# Designing a nanobody against a heavy-metal-associated domain

The target, from a Bacteroidota heavy-metal-associated domain-containing protein: MKKLLILLLIGLGSMTTNAQTDKSPLEGKITIEVDGLACPYCAYGLEKNLKEIDGVEGIEIVINEGTALLTIAKGKQISENTVREKIKEAGFTPGTIKKESDE

The starting nanobody: EVQLVESGGGLVQPGGSLRLSCTTSTSYIFFDTMGWYRQAPGKQRELVASITIDGNPKYADSMKGRFTISRDNARNTVFLEMNNLTTEDTAVYYCNAIQKLSGTTVLSYWGQGTQVTVSS

Co-folded model of the target and the binder:
């Protein structure tokens, strides 16, 4: 009886947990700071990983500013966490992500 | 390390002319596009002119007929001839080079900029 009521309360608690605060998905053009971009050769790994993201149609890597500009396909959205993980997997440290509307 | 070094900036009177040049630190990279951008105080960086490795120029509309871009592929150098300058041409001029990595991915390189000031 008590254990069953605890399970029901846990179930209800899960239903009443805070709605995860939705971050707006990334769309359009975004600029990402990328620490560790030092040479053109290093950029191949970053390009490979960023191209794996569904919705990325264009990539500009600015070597001497340490930034990547992603162009996201019209009508597509991508997650900020996905971008950050792809950058980490390429061996770099992701920094600030700026959206086109934040100009 | 790839470096882009601009020269030829300076102070000029309205109606005057300047020739900018930009030399890259390498002769073994073929840049698909080289060009010039400018940034006036309080404004965003804007394209002035670009030129492909095949010599095909593109100009911003406001520069029509006053500016000429050219490049010397043997020296990895790009030039901008600026004529009939006005005070609205006052800006820092940046050299840019673009290397295609794949069909949708480019590497981009920027110089430190050269100041152009048009003042009487």
């Amino acid at each position: 009886m008590k254990k069953l009521l605890i399970l029901l309360l846990i179930g209800l608690g899960s239903m009443t947990t805070n709605a995860q605060t939705d971050k707006s998905p990334l769309e359009g053009k975004i600029t990402i700071e990328v620490d560790g971009l030092a040479c053109p050769y290093c950029a191949y790994g970053l390009e490979k990983n960023l191209k794996e993201i569904d919705g990325v149609e264009g990539i500009e890597i600015v070597i001497n500013e340490g930034t990547a500009l992603l162009t996201i396909a019209k009508g597509k959205q991508i997650s900020e966490n996905t971008v950050r993980e792809k950058i980490k997997e390429a061996g770099f440290t992701p920094g600030t992500i700026k959206k086109e509307s934040d100009e | 390390e790839v470096q882009l070094v601009e020269s030829g900036g300076g102070l000029v009177q309205p109606g005057g002319s300047l020739r900018l040049s930009c030399t890259t630190s390498t002769s073994y990279i073929f840049f698909d596009t080289m060009g010039w951008y400018r940034q006036a105080p309080g404004k965003q960086r804007e394209l002035v002119a670009s030129i492909t490795i095949d010599g095909n120029p593109k100009y911003a509309d406001s520069m029509k007929g006053r500016f000429t871009i050219s490049r010397d592929n043997a020296r990895n150098t790009v030039f901008l001839e600026m004529n009939n300058l006005t005070t609205e041409d006052t800006a820092v001029y940046y050299c840019n080079a673009i290397q295609k990595l794949s069909g949708t991915t480019v590497l981009s390189y920027w110089g430190q900029g050269t100041q152009v000031t048009v003042s009487s």

The site combines a target strand, Glu57 to Val62, with a helix carrying Pro40, Tyr41, Ala43, Tyr44, Glu47 and Lys51. The binder's CDR3 loop pairs with the strand through backbone hydrogen bonds and rests side chains on the helix. Numbering is sequential along each chain and follows no antibody scheme.

None of these binders has been made or tested; all structures and outcomes are predictions. Each mutant is built on and compared with the running best, initially the starting nanobody.

## The strand edge

The first mutant changes valine 106 to phenylalanine and serine 108 to tyrosine. Both original residues pair with the target strand and touch its Glu60. Compared with the running best, the mutations produce about equivalent predicted binding and are not kept. The pose differs, with Phe106 taking over Ser108's backbone bonds to target Ile61 and Ile63, so similar outcomes can hide different structures.

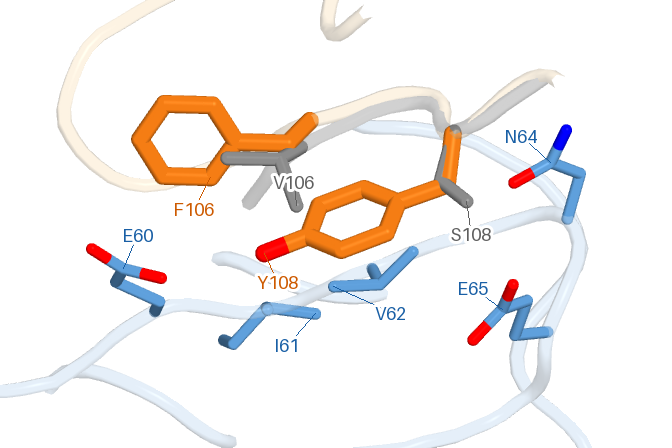
Valine 106 to phenylalanine and serine 108 to tyrosine near target Glu60 and Val62, with the old binder laid onto the new pose (old side chains gray, new orange, target blue). Dashes in these pictures mark polar contacts in a single prediction; the discussion ignores those that don't recur across predictions.

Next come threonine 104 to isoleucine and valine 106 to lysine, whose old side chains touch target Glu57 and Glu60, respectively. For predicted binding, the pair is beneficial, and it becomes the running best. Ile104 adds packing against target Lys51 and Ile59, while Lys106 forms a salt bridge with target Glu60. Extra nonpolar contact, complementary charge or both may be responsible.

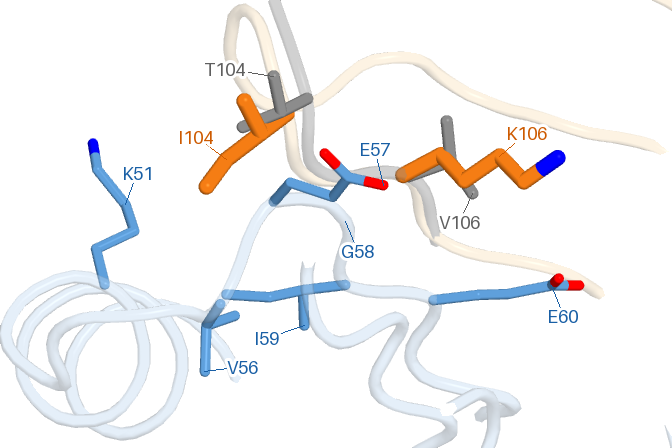
Threonine 104 to isoleucine and valine 106 to lysine beside target Lys51, Ile59 and Glu60.

## The loop against the helix

Leucine 101 to asparagine and tyrosine 109 to phenylalanine come together. The leucine touches target Glu47, and the tyrosine target Pro40 and Ile63. The pair seems to hurt predicted binding greatly. No reliable pose emerges, so contacts cannot explain why.

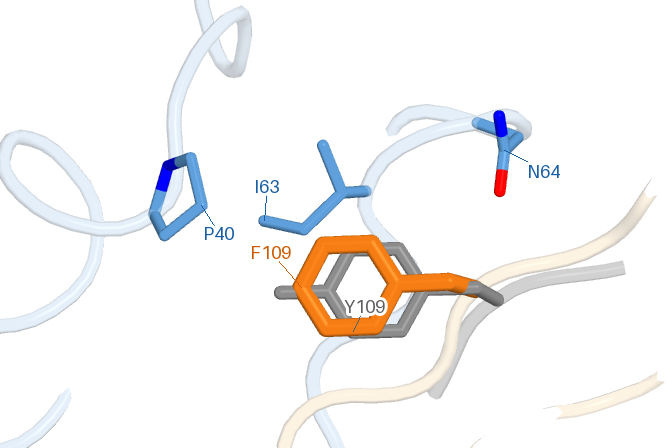
Tyrosine 109 to phenylalanine near target Pro40, Ile63 and Asn64.

Now take leucine 101 to lysine and threonine 105 to glycine. Both old residues touch target Glu47; the threonine also hydrogen-bonds to it and meets target Ile59. This is a large gain for predicted binding, and both mutations are carried forward.

Lys101 has no lasting contact and Gly105 only grazes the target. Elsewhere, binder Ile29 and Gln99 reach target Pro40, and binder Lys100 reaches target Tyr44, although some earlier contacts disappear. Glycine's small size and backbone freedom may let the loop resettle, but its effect cannot be separated from the lysine's.

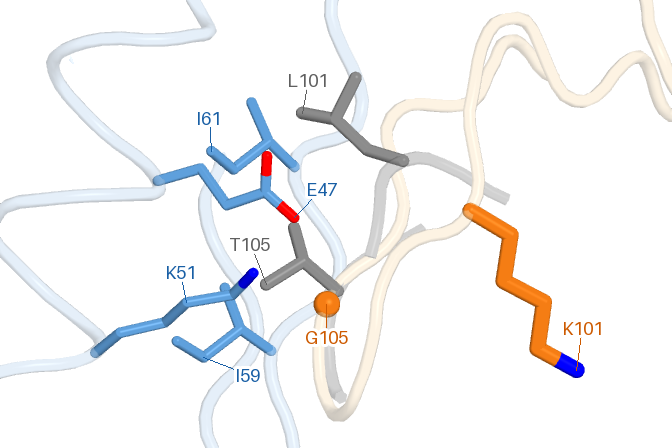
Leucine 101 to lysine and threonine 105 to glycine near target Glu47, Lys51 and Ile59.

Isoleucine 104 to asparagine accompanies glycine 105 to valine. The isoleucine lies against target Lys51, Val56, Glu57 and Ile59, while the glycine skims the surface nearby. This mutant's predicted binding underperforms the running best. Asn104 trades packing for a hydrogen bond to the target Glu57 backbone, and Val105 presses on target Glu47, Lys51 and Ile59. Binder Gln99 and Lys100 lose helix contacts, suggesting a shifted loop.

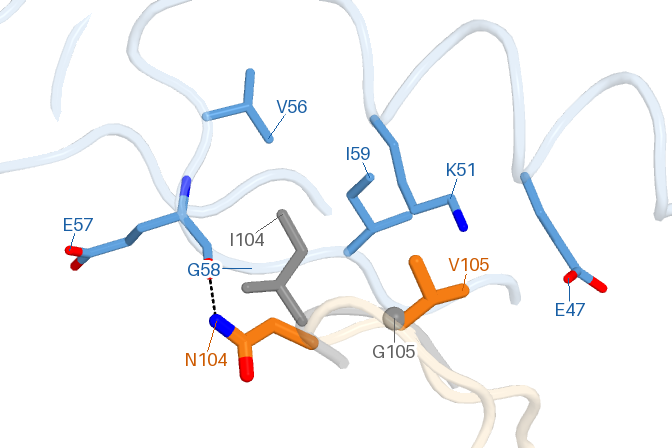
Isoleucine 104 to asparagine and glycine 105 to valine beside target Glu47, Lys51 and Ile59.

## Around the target's glutamates

Consider lysine 100 to arginine and lysine 106 to arginine. These lysines rest on target Tyr44 and Glu60, respectively. The mutations produce roughly equivalent predicted binding, and the running best stays. Both arginines preserve those contacts. Arg100 adds a salt bridge to target Glu47 but approaches the positive target Lys51, so attraction and repulsion may cancel.

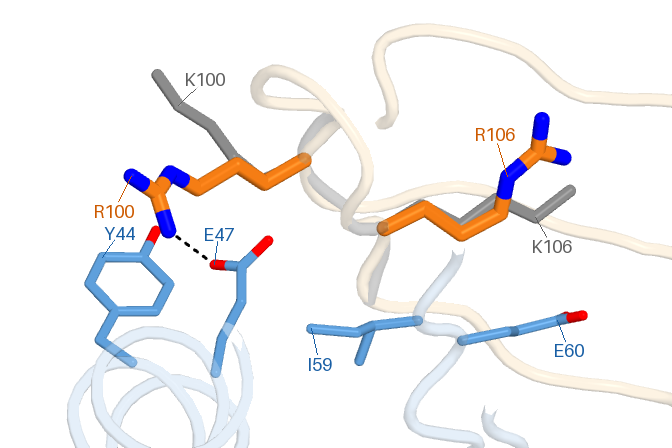
Lysine 100 to arginine and lysine 106 to arginine near target Tyr44, Glu47 and Glu60.

Tyrosine 28 to isoleucine, in CDR1, is paired with serine 108 to aspartate. The tyrosine touches target Tyr41, and the serine hydrogen-bonds to target Glu60. For predicted binding, the pair is very harmful. The pose is uncertain, though placing a carboxylate beside that glutamate plausibly causes repulsion.

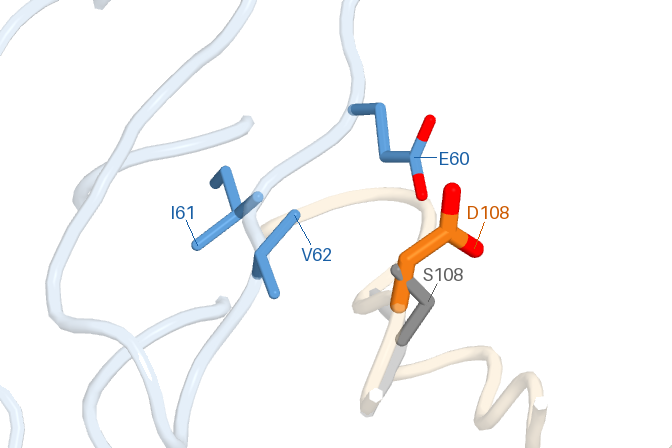
Serine 108 to aspartate, laid onto the earlier pose beside target Glu60, Ile61 and Val62.

Lysine 100 to isoleucine and lysine 106 to aspartate again replace the residues on target Tyr44 and Glu60. They seem to hurt predicted binding severely, leaving no dependable pose. Removing two positive charges and adding a negative one probably suits this glutamate-rich site poorly.

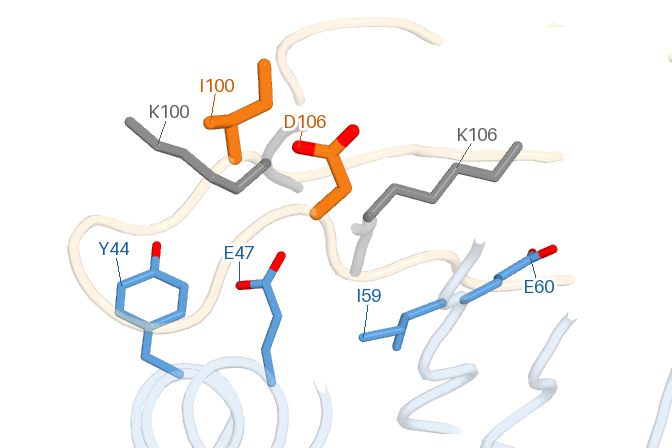
Lysine 100 to isoleucine and lysine 106 to aspartate, laid onto the earlier pose near target Tyr44 and Glu60.

## Between helix and strand

The next mutant has isoleucine 104 to phenylalanine and leucine 107 to phenylalanine. The isoleucine bonds to target Ile59 through its backbone; the leucine nestles among target Ala43, Tyr44, Glu47, Ile61 and Ile63. This is a loss for predicted binding. Phe107 keeps the same neighbours, but Phe104 loses the backbone bond, and binder Ile29 and Gln99 lose contacts with target Pro40. The rings may be too bulky for the loop to seat well.

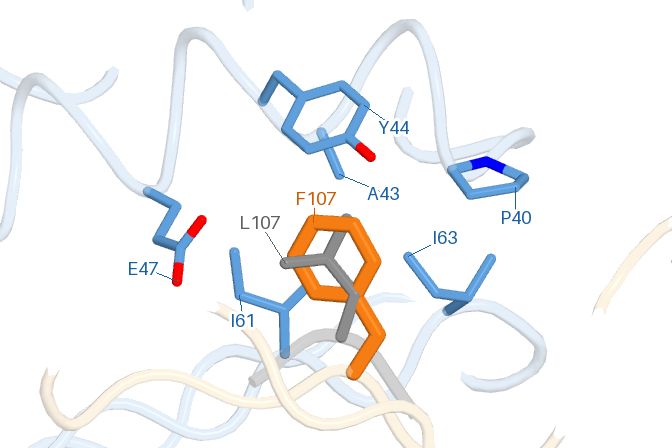
Leucine 107 to phenylalanine among target Ala43, Tyr44, Ile61 and Ile63.

Tyrosine 28 to glutamine and leucine 107 to valine alter the contact with target Tyr41 and that same pocket. Predicted binding falls far below the running best. With no trustworthy pose, we can only suspect that the shorter valine underfills the pocket; the glutamine may also contribute.

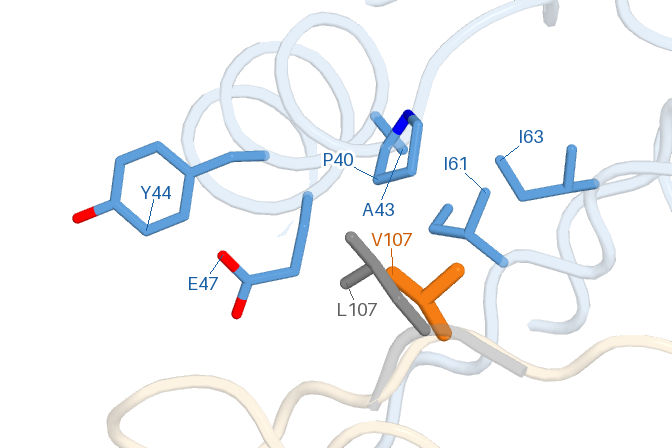
Leucine 107 to valine near target Ala43, Ile61 and Ile63.

Glutamine 99 to asparagine comes with serine 108 to tyrosine. The glutamine hydrogen-bonds to the target Pro40 backbone, and the serine to target Glu60. Together the mutations produce much looser predicted binding, with no settled pose. Asparagine may fall short of its partner, and tyrosine, seen earlier in a shifted pose, may not fit this strand pairing.

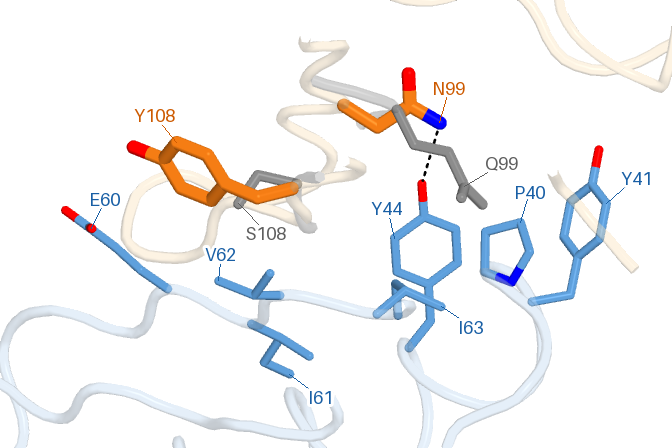
Glutamine 99 to asparagine and serine 108 to tyrosine near target Pro40, Glu60 and Val62.

Tyrosine 28 to phenylalanine and lysine 106 to histidine replace residues touching target Tyr41 and Glu60. The pair is predicted to be harmful to binding. His106 keeps the strand pairing and adds a backbone bond to target Glu47, but Phe28 has no stable contact and binder Gln99 loses its hydrogen bond. These losses, or histidine's mostly neutral charge, may account for the result.

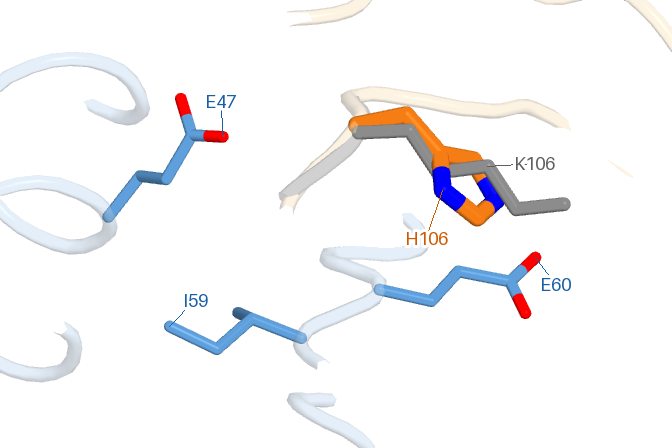
Lysine 106 to histidine near target Glu47, Ile59 and Glu60.

Tyrosine 28 to phenylalanine returns with leucine 107 to tryptophan, changing the partner of target Tyr41 and the pocket residue. This seems to hurt predicted binding greatly. Trp107 occupies the pocket and hydrogen-bonds to target Glu47, yet binder positions 28, 29, 99 and 100 all lose helix contacts. The large indole may push its neighbours away.

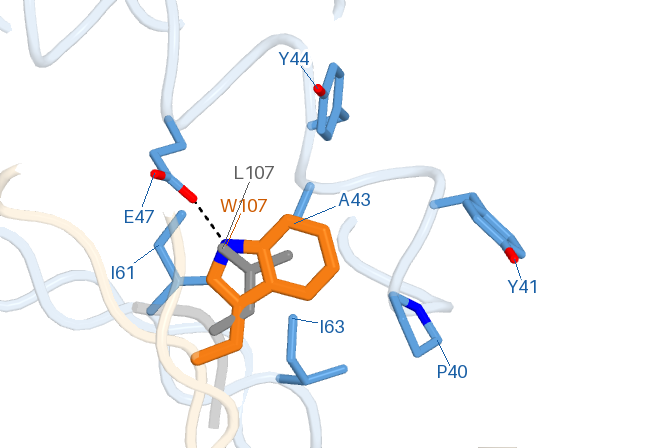
Leucine 107 to tryptophan among target Pro40, Tyr44, Glu47 and Ile63.

Isoleucine 104 to tryptophan and glycine 105 to tyrosine replace a close and a glancing contact with target Lys51 and Ile59. This is a large loss for predicted binding. Both rings find packing, with Tyr105 against target Glu47, Ile59 and Ile61, but binder Ile29, Gln99 and Lys100 lose helix contacts. As with valine, a side chain at 105 may gain contacts locally at a cost elsewhere.

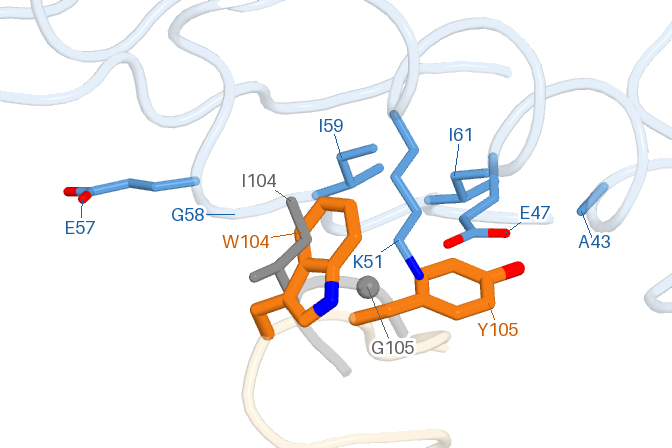
Isoleucine 104 to tryptophan and glycine 105 to tyrosine beside target Glu47, Lys51 and Ile59.

## Target Pro40 and the margins of the site

Glutamine 99 to arginine and serine 102 to glycine change residues that hydrogen-bond with target Pro40 and Lys51, respectively. Predicted binding greatly underperforms the running best, and the pose is unresolved. Arginine might crowd the helix, or another glycine might leave the loop too flexible.

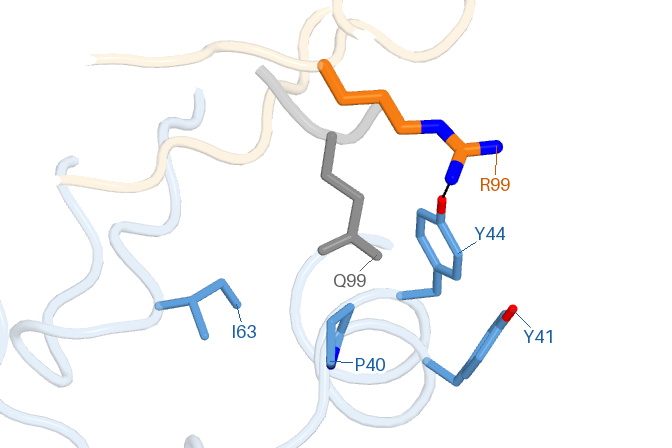
Glutamine 99 to arginine near target Pro40, Tyr41 and Tyr44.

Isoleucine 104 to methionine joins tyrosine 109 to arginine. The isoleucine sits between target Lys51 and Ile59, and the tyrosine now touches target Ile63 and Asn64. The mutations produce far looser predicted binding. No reliable structure explains this, although both swap a fairly rigid side chain for a flexible one.

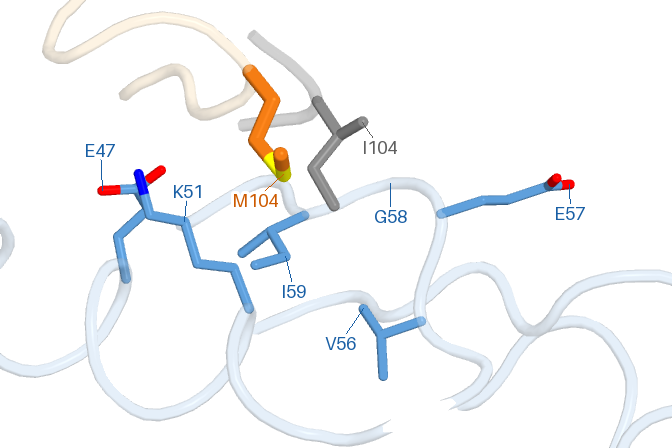
Isoleucine 104 to methionine near target Lys51, Val56 and Ile59.

Tyrosine 28 to aspartate and glutamine 99 to leucine change the partners of target Tyr41 and Pro40. For predicted binding, the pair is essentially inconsequential and is not kept. Asp28 makes no persistent contact, and Leu99 touches target Pro40 without the hydrogen bond. Binder Ile29 and Leu107 also lose some packing. Either these contacts are dispensable or leucine's nonpolar surface compensates.

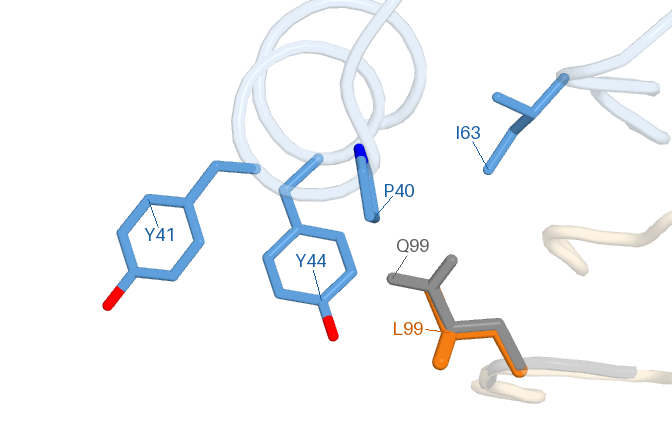
Glutamine 99 to leucine near target Pro40, Tyr41 and Tyr44.

Glutamine 99 to tyrosine comes with glycine 105 to lysine. The glutamine rests on target Pro40, and the glycine brushes target Glu47, Lys51 and Ile59. The pair seems to hurt predicted binding badly. No convincing pose results, perhaps because one or both positions lack room for the added bulk.

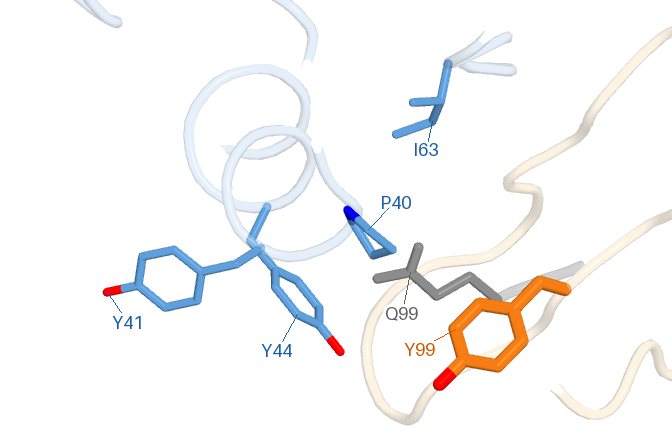
Glutamine 99 to tyrosine near target Pro40, Tyr44 and Ile63.

## The whole interface

The best design carries threonine 104 to isoleucine, valine 106 to lysine, leucine 101 to lysine and threonine 105 to glycine. Its interface is confidently modelled, and its predicted binding is far better than the starting nanobody's.

Its sequence: EVQLVESGGGLVQPGGSLRLSCTTSTSYIFFDTMGWYRQAPGKQRELVASITIDGNPKYADSMKGRFTISRDNARNTVFLEMNNLTTEDTAVYYCNAIQKKSGIGKLSYWGQGTQVTVSS

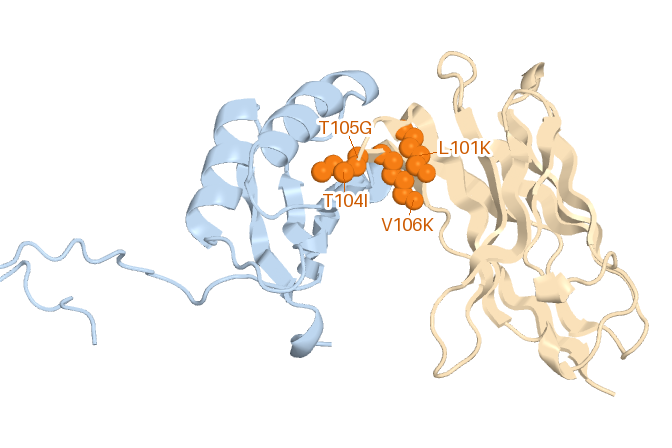
The final complex, with the target pale blue, the binder pale orange and the mutated side chains as orange spheres.

The predictions favor a CDR3 whose backbone at 104, 106 and 108 pairs with target Ile59, Ile61 and Ile63, with binder Tyr109 and Trp110 extending the contact to target Asn64. Because mutations come in pairs, side-chain preferences are inferences. They point to medium-sized aliphatic residues at 104 and 107, glycine at 105, a small neutral hydrogen-bonding residue at 108, and lysine or arginine at 100 and 106. General charge complementarity may matter most at 106, since its salt bridge does not persist in the final model.

At binder position 99, glutamine or leucine appears acceptable, and Tyr28 can be replaced in at least one setting. The predictions disfavor aspartate beside target Glu60, aromatic bulk at binder positions 104, 105 and 107, and shortening binder Leu107. Above all, they favor side chains that let the loop lie along the strand and reach the helix at the same time.